User: The target is a SPOR domain-containing protein from Allobacillus, possibly just one domain of it, and the binder is a nanobody. What surface is the binder facing?
Target sequence: MIWVKAQDQDSLLQVNQLLIKGKKIEGIIQWHPLQKWSEIVGKYDSEERAQAVLDDIFRVVEESNGHFVTYTMPEQ
Starting design: QVQLQESGGGLVQAGDSLRLSCTTSGSTSVFIAMGWFRQAPGEEREFGASIRSGGSTKYADSVKGRFTISRDNAKNTVYLQMNSLKAEDTAVYYCAALLRLSPDSTELGLYWGQGTQVTVSS

The predicted pose of the binder on its target:
Amino acid sequence: MIWVKAQDQDSLLQVNQLLIKGKKIEGIIQWHPLQKWSEIVGKYDSEERAQAVLDDIFRVVEESNGHFVTYTMPEQ
Amino acid sequence: QVQLQESGGGLVQAGDSLRLSCTTSGSTSVFIAMGWFRQAPGEEREFGASIRSGGSTKYADSVKGRFTISRDNAKNTVYLQMNSLKAEDTAVYYCAALLRLSPDSTELGLYWGQGTQVTVSS
Repeated sequence: MIWVKAQDQDSLLQVNQLLIKGKKIEGIIQWHPLQKWSEIVGKYDSEERAQAVLDDIFRVVEESNGHFVTYTMPEQ
Repeated sequence: QVQLQESGGGLVQAGDSLRLSCTTSGSTSVFIAMGWFRQAPGEEREFGASIRSGGSTKYADSVKGRFTISRDNAKNTVYLQMNSLKAEDTAVYYCAALLRLSPDSTELGLYWGQGTQVTVSS
């Protein structure tokens, strides 16, 4: 579980998965066991940039010691 | 759908060893990075160890020399070998993985497991 602040939004989303969809990153929110909810948490200028953001999230998690690690999606 | 499944946790005594496993399921995924994290009761989650697809590994200072992360070339499985366990290693251990969903896919995903309890009695 990781908390993500979506681009241009004041809301935090608790996501179980982050998936690249083209130039976008989709956060999977599993509120109920039989229901999949998702939201777009970031949009980027290229798929390569979206991939770099996801790699950065993993790196931040590698270096994190916090209970409430919140990752703010880069604007670009 | 890709899911991560941890196994191998349990109750052991100080000085014992345990091996944790993290297996991907549901697709022909290609891993980019996988790691183990842990959270003791009342404490913050902390990094334990990670391995990248190129073979490079990273360890937290608290586990260096005692824990070894490795992968099985024939399976979608990453292991954490934990030797010389101490009471302070007691925690829930979580697997995380950065995976490409297939060799030809541009879809990259970051996934988290549900955790496995490791309890080390003194």

Model: SPOR domains are best known for binding bacterial cell-wall peptidoglycan. The modelled site combines a helix and a strand. The target's helix offers greasy Leu54, Ile57, Phe58 and Val61, with acidic Glu47, Asp55 and Glu62 among them, and its strand offers the backbone of Leu18 and Ile20. The nanobody's third loop, CDR3, covers most of this, while Arg52 and Ser50 in CDR2 reach Glu62. Numbers simply count along each chain. Everything here is computed: a structure prediction model, not an assay, supplies the poses and decides each outcome, so real binding remains unknown.

User: Start with CDR3. Tell me whether mutating Arg100 to Thr, Gly109 to Met and Leu110 to Glu affects how the binder binds the target.

Model: Leu110 is the main contact of the three. Its backbone pairs with the target's Leu18, and its side chain packs against Leu18, Leu54, Ile57 and Phe58. Arg100 and Gly109 make only slight contact. The step is predicted to matter: binding weakens, and the model finds no pose it trusts. A likely reason is Glu110, which would put a negative charge against a greasy patch, though the other two mutations could contribute. The starting design stays the working design.

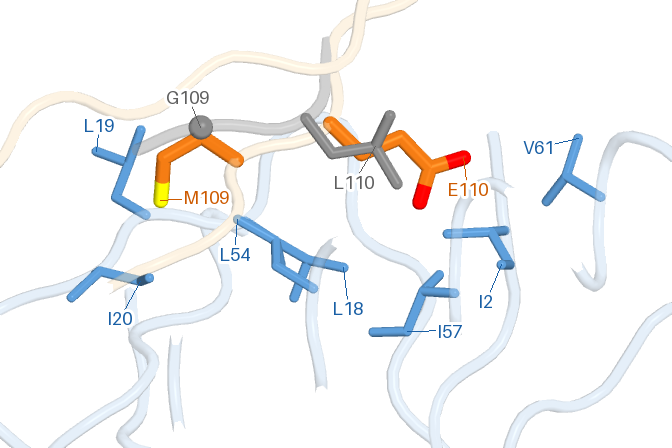
Leu110 to Glu and Gly109 to Met on the earlier pose, with old side chains gray, new ones orange and target residues, including Leu18, Leu54 and Ile57, blue. Throughout, dashed lines are the polar contacts of just the one model drawn; the discussion ignores those that don't recur across predictions.

User: Is the pair Met34 to Asn, in CDR1, and Thr106 to Met, in CDR3, expected to be affinity-enhancing or affinity-reducing?

Model: Thr106 hydrogen-bonds to the target's Glu47 and packs against it, while Met34 only grazes Phe58. The pair is expected to be reducing. No reliable pose comes back, so there are no new contacts to read. Met106 has no side-chain group suited to replacing the hydrogen bond to Glu47, which may be part of the cost. The working design is unchanged.

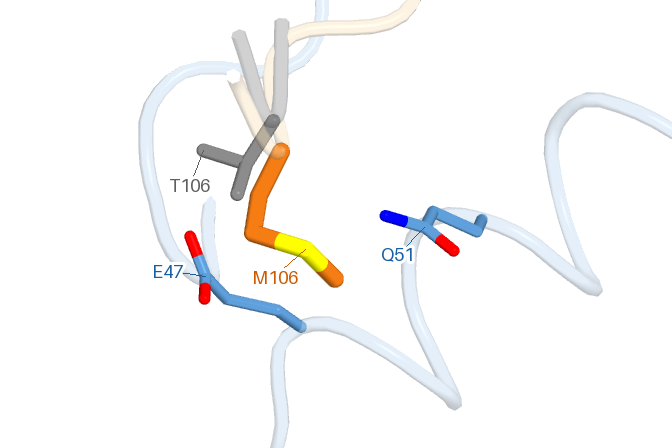
Thr106 to Met, beside the target's Glu47 and Gln51.

User: Would Leu98 to Ile, Leu108 to Tyr and Leu110 to Phe, all in CDR3, likely compromise the hold of the binder on the target?

Model: At present Leu98 packs on the target's Leu54, Asp55 and Phe58. Leu108 pairs with Ile20 through its backbone and packs on Ile20, Gln51 and Leu54. Leu110 sits on the greasy patch as before. Compromise is unlikely; the hold is predicted to tighten. Tyr108 keeps all of Leu108's contacts and adds a hydrogen bond to Asp55. Phe110 keeps its pairing with Leu18 but leaves Leu54, and Ile98 now packs only on Phe58. Elsewhere, Arg52 loses its salt bridge with Asp55. Tyr108 may help by being both greasy and polar, but the three mutations can't be separated. All three go into the working design.

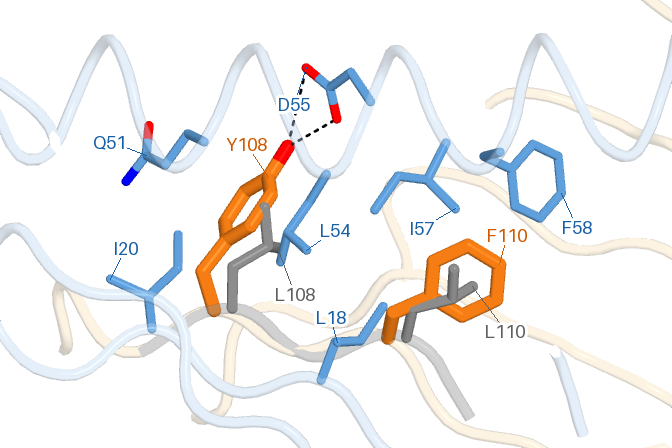
Leu110 to Phe and Leu108 to Tyr, near the target's Leu18, Ile20, Asp55 and Phe58.

User: Would ordering Gly35 to Glu, Ser50 to Asn and Thr106 to Arg give me a better binder than I have now?

Model: Gly35, in CDR1, lightly touches the target's Phe58. Ser50 packs on Phe58 and Glu62 and hydrogen-bonds to Glu62, and Thr106 still holds Glu47. The prediction is no, a much worse binder, with no dependable pose. Glu35 would bring a negative charge close to greasy Phe58, a plausible problem. Arg106 might have been expected to suit acidic Glu47, but any such benefit doesn't rescue the set. The working design stands.

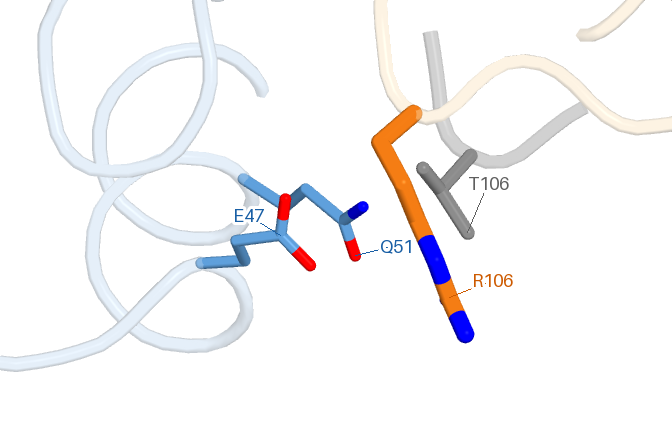
Thr106 to Arg, facing the target's Glu47 and Gln51.

User: Tell me whether Lys58 to Arg, Tyr108 to Glu and Phe110 to Leu affects how the binder binds the target.

Model: Lys58, in CDR2, packs on the target's Glu62. Tyr108 pairs with Ile20, packs on Ile20, Gln51 and Leu54, and hydrogen-bonds to Asp55. Phe110 pairs with Leu18 and packs on Leu18, Ile57 and Phe58. The step is predicted to matter a great deal: binding weakens sharply, and the pose can't be trusted. The likeliest suspect is Glu108, whose negative charge would lie near Asp55's. The working design keeps Lys58, Tyr108 and Phe110.

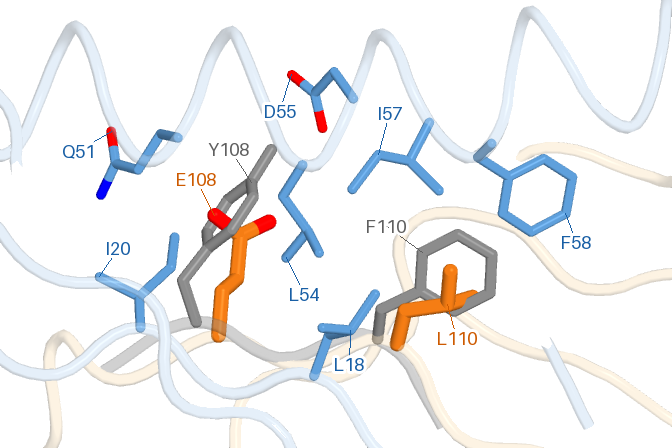
Phe110 to Leu and Tyr108 to Glu, by the target's Leu18, Ile20, Asp55 and Phe58.

User: Is Ala96 to Met together with Phe110 to Leu, both in CDR3, expected to be affinity-enhancing or affinity-reducing?

Model: Ala96 is too short to do more than brush the target's Phe58, while Phe110 holds Leu18, Ile57 and Phe58. The pair is expected to be enhancing. Met96 now packs on Phe58 and Val61. Leu110 keeps its backbone pairing and its packing on Leu18 and Ile57, but gives up Phe58. Thr106 also loses its hydrogen bond to Glu47. The longer, greasy Met96 probably covers more of the helix, though the pair was not split. Both mutations join the working design.

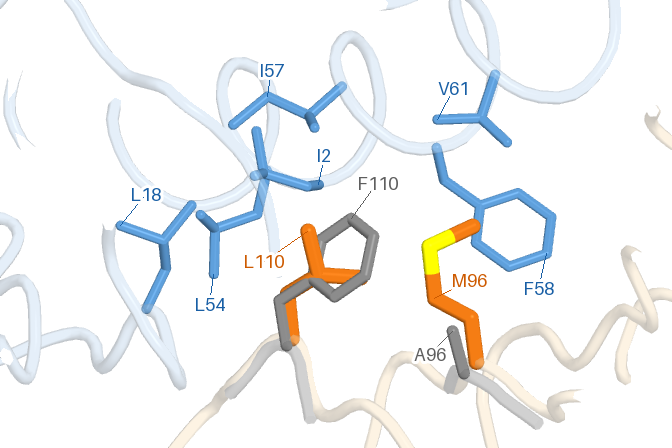
Phe110 to Leu and Ala96 to Met, against the target's Leu18, Ile57, Phe58 and Val61.

User: Would Met96 to Ala, Ile98 to Leu and Tyr108 to Arg likely compromise the hold of the binder on the target?

Model: Met96 packs on the target's Phe58 and Val61, Ile98 on Asp55 and Phe58, and Tyr108 still combines its pairing and packing with a hydrogen bond to Asp55. Yes, the set is predicted to compromise the hold. Arg108 gains a salt bridge with Asp55 and keeps its pairing with Ile20, but packs only on Gln51. Leu98 regains Leu54, while Ala96 barely meets Phe58. The new salt bridge may not repay the greasy contact lost at 96 and 108. None of the three is kept.

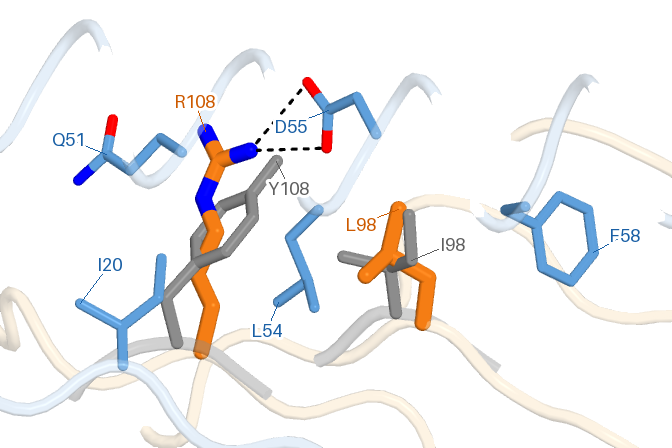
Tyr108 to Arg and Ile98 to Leu, around the target's Ile20, Gln51, Leu54 and Asp55.

User: Would ordering Ala33 to Ile, in CDR1, and Gly109 to Pro, in CDR3, give me a better binder than I have now?

Model: Ala33 packs on the target's Phe58, and Gly109 lies lightly against Leu18, Leu19 and Leu54. The prediction is no, a much worse binder, without a believable pose. Ile33 is bulkier than Ala33 and may not fit against Phe58. Pro109 could equally be at fault, and nothing here separates them. The working design is as it was.

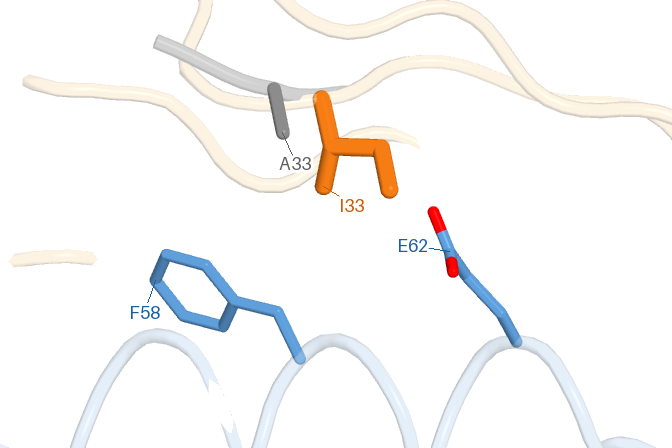
Ala33 to Ile, next to the target's Phe58 and Glu62.

User: Tell me whether Gly35 to Ala, Ile98 to Leu and Tyr108 to Asn affects how the binder binds the target.

Model: Gly35 only skims the target's Phe58, Ile98 packs on Asp55 and Phe58, and Tyr108 holds Ile20, Gln51, Leu54 and Asp55. The step is predicted to matter: binding improves. Ala35 now packs on Phe58, and Leu98 reaches Leu54 as well as Asp55 and Phe58. Asn108 keeps the pairing with Ile20 but drops the other three partners. Meanwhile the binder's Arg100 packs on Gln51 and forms a salt bridge with Asp55. The smaller Asn108 may leave room for Arg100, but credit belongs to the set. All three mutations are carried forward.

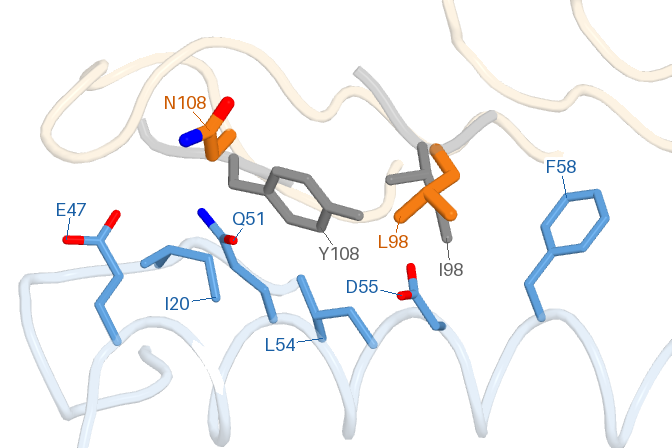
Tyr108 to Asn and Ile98 to Leu, near the target's Ile20, Gln51, Leu54 and Asp55.

User: Is Arg52 to Leu with Asn108 to Met and Leu110 to Gln expected to be affinity-enhancing or affinity-reducing?

Model: Arg52 packs on the target's Phe58 and makes a salt bridge with Glu62. Asn108 pairs with and packs on Ile20, and Leu110 pairs with Leu18 while packing on Leu54 and Ile57. The set is expected to be strongly reducing, and no pose can be relied on. Leu52 has no charge to answer Glu62, which is one likely loss, and polar Gln110 may be another. The working design doesn't change.

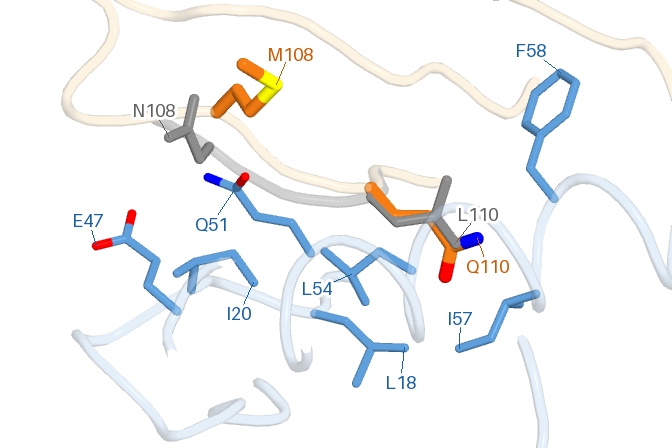
Asn108 to Met and Leu110 to Gln on the earlier pose, with the target's Leu18, Ile20, Leu54 and Ile57.

User: Would Ala33 to Ser and Ser50 to Pro likely compromise the hold of the binder on the target?

Model: Ala33 packs on the target's Phe58. Ser50 packs on Phe58 and Glu62 and hydrogen-bonds to Glu62. Yes, the pair is predicted to compromise the hold badly. Ser33 still packs on Phe58, but Pro50 has no lasting contact, the pose shifts, and Arg52 loses both Phe58 and Glu62. Pro50 lacks the hydroxyl that Ser50 offers Glu62, so it is the likelier culprit, though not a proven one. Ala33 and Ser50 remain.

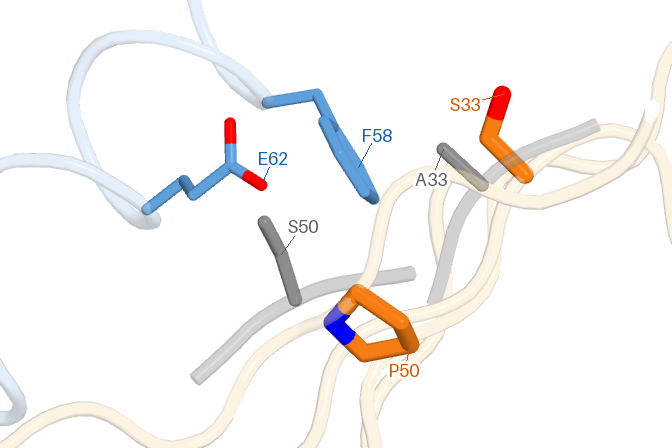
Ser50 to Pro and Ala33 to Ser, by the target's Phe58 and Glu62.

User: Would ordering Leu98 to Tyr and Leu110 to Tyr give me a better binder than I have now?

Model: Leu98 packs on the target's Leu54, Asp55 and Phe58, and Leu110 pairs with Leu18 and packs on Leu54 and Ile57. The prediction is no, a much worse binder, even though the new side chains make more contacts. Tyr98 hydrogen-bonds to Gln51 and Asp55, and Tyr110 to the backbone of Leu54 and Phe58. Elsewhere, Val2 loses its backbone bond to Gln17, Trp112 its pairing with Asn16, and Met96 its packing on Val61. The larger Tyr side chains may disturb these neighbours, but the contacts alone don't settle it. Both Leu residues stay.

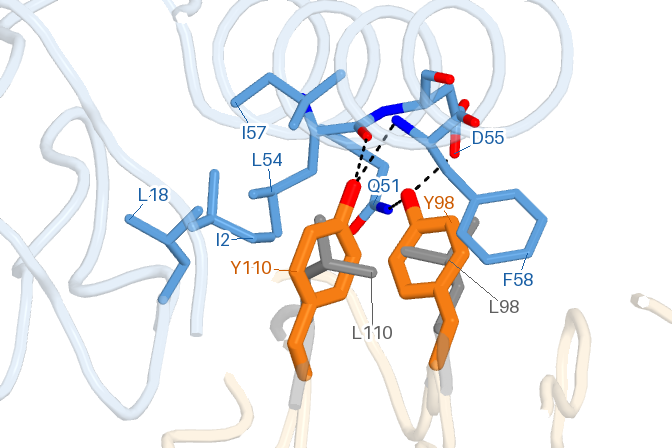
Leu110 to Tyr and Leu98 to Tyr, among the target's Leu18, Gln51, Leu54, Asp55 and Phe58.

User: Tell me whether Arg52 to Ser, Asp104 to Arg and Tyr111 to Ser affects how the binder binds the target.

Model: Arg52 holds the target's Phe58 and Glu62. Asp104 makes a backbone hydrogen bond to Glu47 despite the like charge nearby, and Tyr111 packs on Gln17 and Leu19. The step is predicted to matter greatly: binding weakens sharply. The pose shifts, and neither Ser52 nor Arg104 keeps a steady contact. Ser111 hydrogen-bonds to Gln17 but no longer reaches Leu19. Losing Arg52's charge opposite Glu62 is a reasonable explanation, with the other two changes confounding it. The working design is retained.

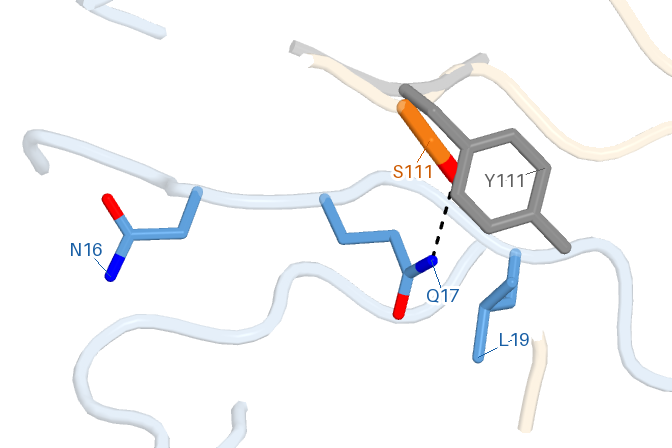
Tyr111 to Ser, beside the target's Asn16, Gln17 and Leu19.

User: Is Arg52 to Lys with Lys58 to Tyr, both in CDR2, expected to be affinity-enhancing or affinity-reducing?

Model: Arg52 packs on the target's Phe58 and bridges to Glu62, and Lys58 packs on Glu62. The pair is expected to be reducing. Yet Lys52 keeps both the packing and the salt bridge, and Tyr58 still packs on Glu62. The listed contacts therefore don't explain the drop. Tyr58 does remove a positive charge near Glu62, which may matter. Arg52 and Lys58 stay in place.

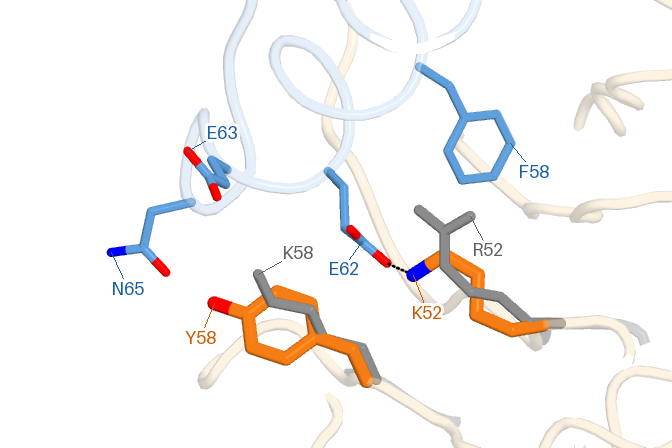
Arg52 to Lys and Lys58 to Tyr, around the target's Phe58, Glu62 and Glu63.

User: Would Arg52 to Leu, Lys58 to Tyr and Asn108 to Leu likely compromise the hold of the binder on the target?

Model: Arg52 and Lys58 both meet the target's Glu62, and Asn108 pairs with and packs on Ile20. Yes, the set is predicted to compromise the hold severely, with no pose worth interpreting. Two positive charges near Glu62 disappear together, a probable cause, though Leu108's share is unknown. The working design is untouched.

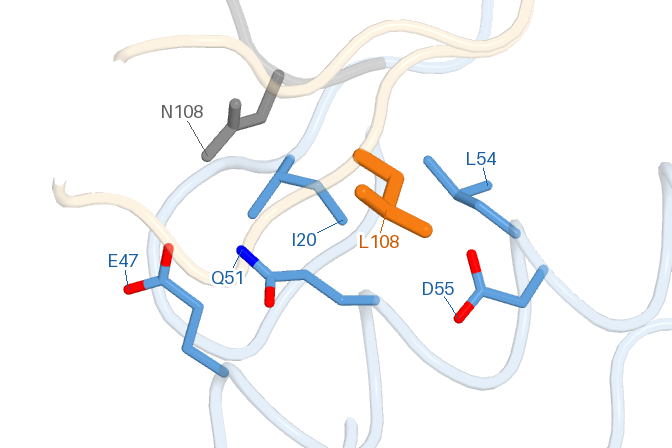
Asn108 to Leu on the earlier pose, near the target's Ile20, Gln51, Leu54 and Asp55.

User: Would ordering Lys58 to Tyr and Tyr111 to Ile give me a better binder than I have now?

Model: Lys58 packs on the target's Glu62, and Tyr111 packs on Gln17 and Leu19. The prediction is no, a worse binder. Tyr58 hardly meets Glu62, and Ile111 keeps Gln17 but not Leu19. Thr106 gains hydrogen bonds to Glu47 and Gln51, but Arg100 loses Gln51 and its salt bridge with Asp55. The smaller, non-aromatic Ile111 may cover the strand less well, though the pair can't be untangled. The working design keeps Lys58 and Tyr111.

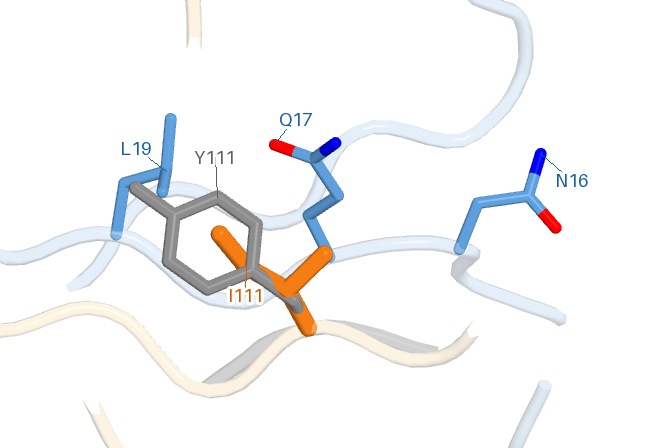
Tyr111 to Ile, against the target's Asn16, Gln17 and Leu19.

User: So which design is best overall, and how does it differ from the start?

Model: It is the working design that came from Gly35 to Ala, Ile98 to Leu and Tyr108 to Asn. Positions 98 and 110 have returned to Leu, so only three differences from the start remain: Ala35, Met96 and Asn108. It is predicted to bind far better than the starting design.
Final design: QVQLQESGGGLVQAGDSLRLSCTTSGSTSVFIAMAWFRQAPGEEREFGASIRSGGSTKYADSVKGRFTISRDNAKNTVYLQMNSLKAEDTAVYYCMALLRLSPDSTENGLYWGQGTQVTVSS

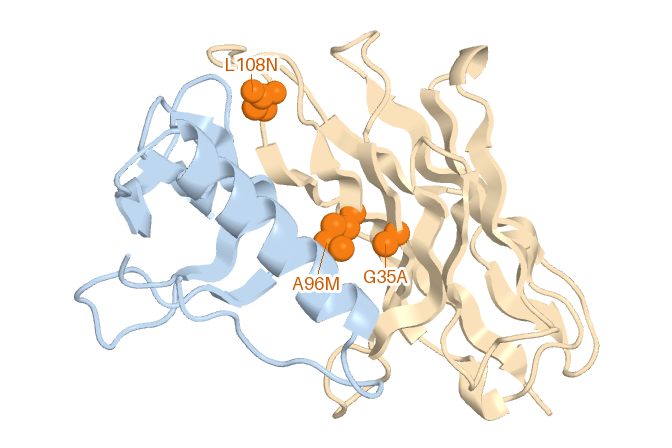
The whole final complex, with the target pale blue, the binder pale orange and the side chains that differ from the start as orange spheres.

User: What does this target want from a binder?

Model: The predictions favor greasy, well-fitted side chains over the target's Leu54, Ile57, Phe58 and Val61. In the binder, that means Met96, Leu98 and Leu110, with small Ala33 and Ala35 against Phe58. Ile98 and Phe110 also appear in an improved design, so those two positions have some latitude. Glu, Gln and Tyr at 110, and Tyr at 98, appear only in losing sets.

Around the acidic residues, they favor positive charge: Arg52 and Lys58 at Glu62, and Arg100 at Asp55. Charge isn't everything, since Lys52 keeps its salt bridge in a weaker design. Ser50, which hydrogen-bonds to Glu62, is also worth keeping.

Along the strand, they favor backbone pairing with Leu18 and Ile20, with Tyr111 over Gln17 and Leu19. Position 108 accepts Tyr or Asn in improved designs, while Glu, Arg and Met there appear only in weaker ones.

Avoid negative charge at 35, 108 or 110, and be wary of Pro at 50 or 109. Don't simply count contacts either, because the double Tyr design gains several and is still predicted to be much worse. Every step combines mutations, so these are leanings to test one change at a time, not settled rules.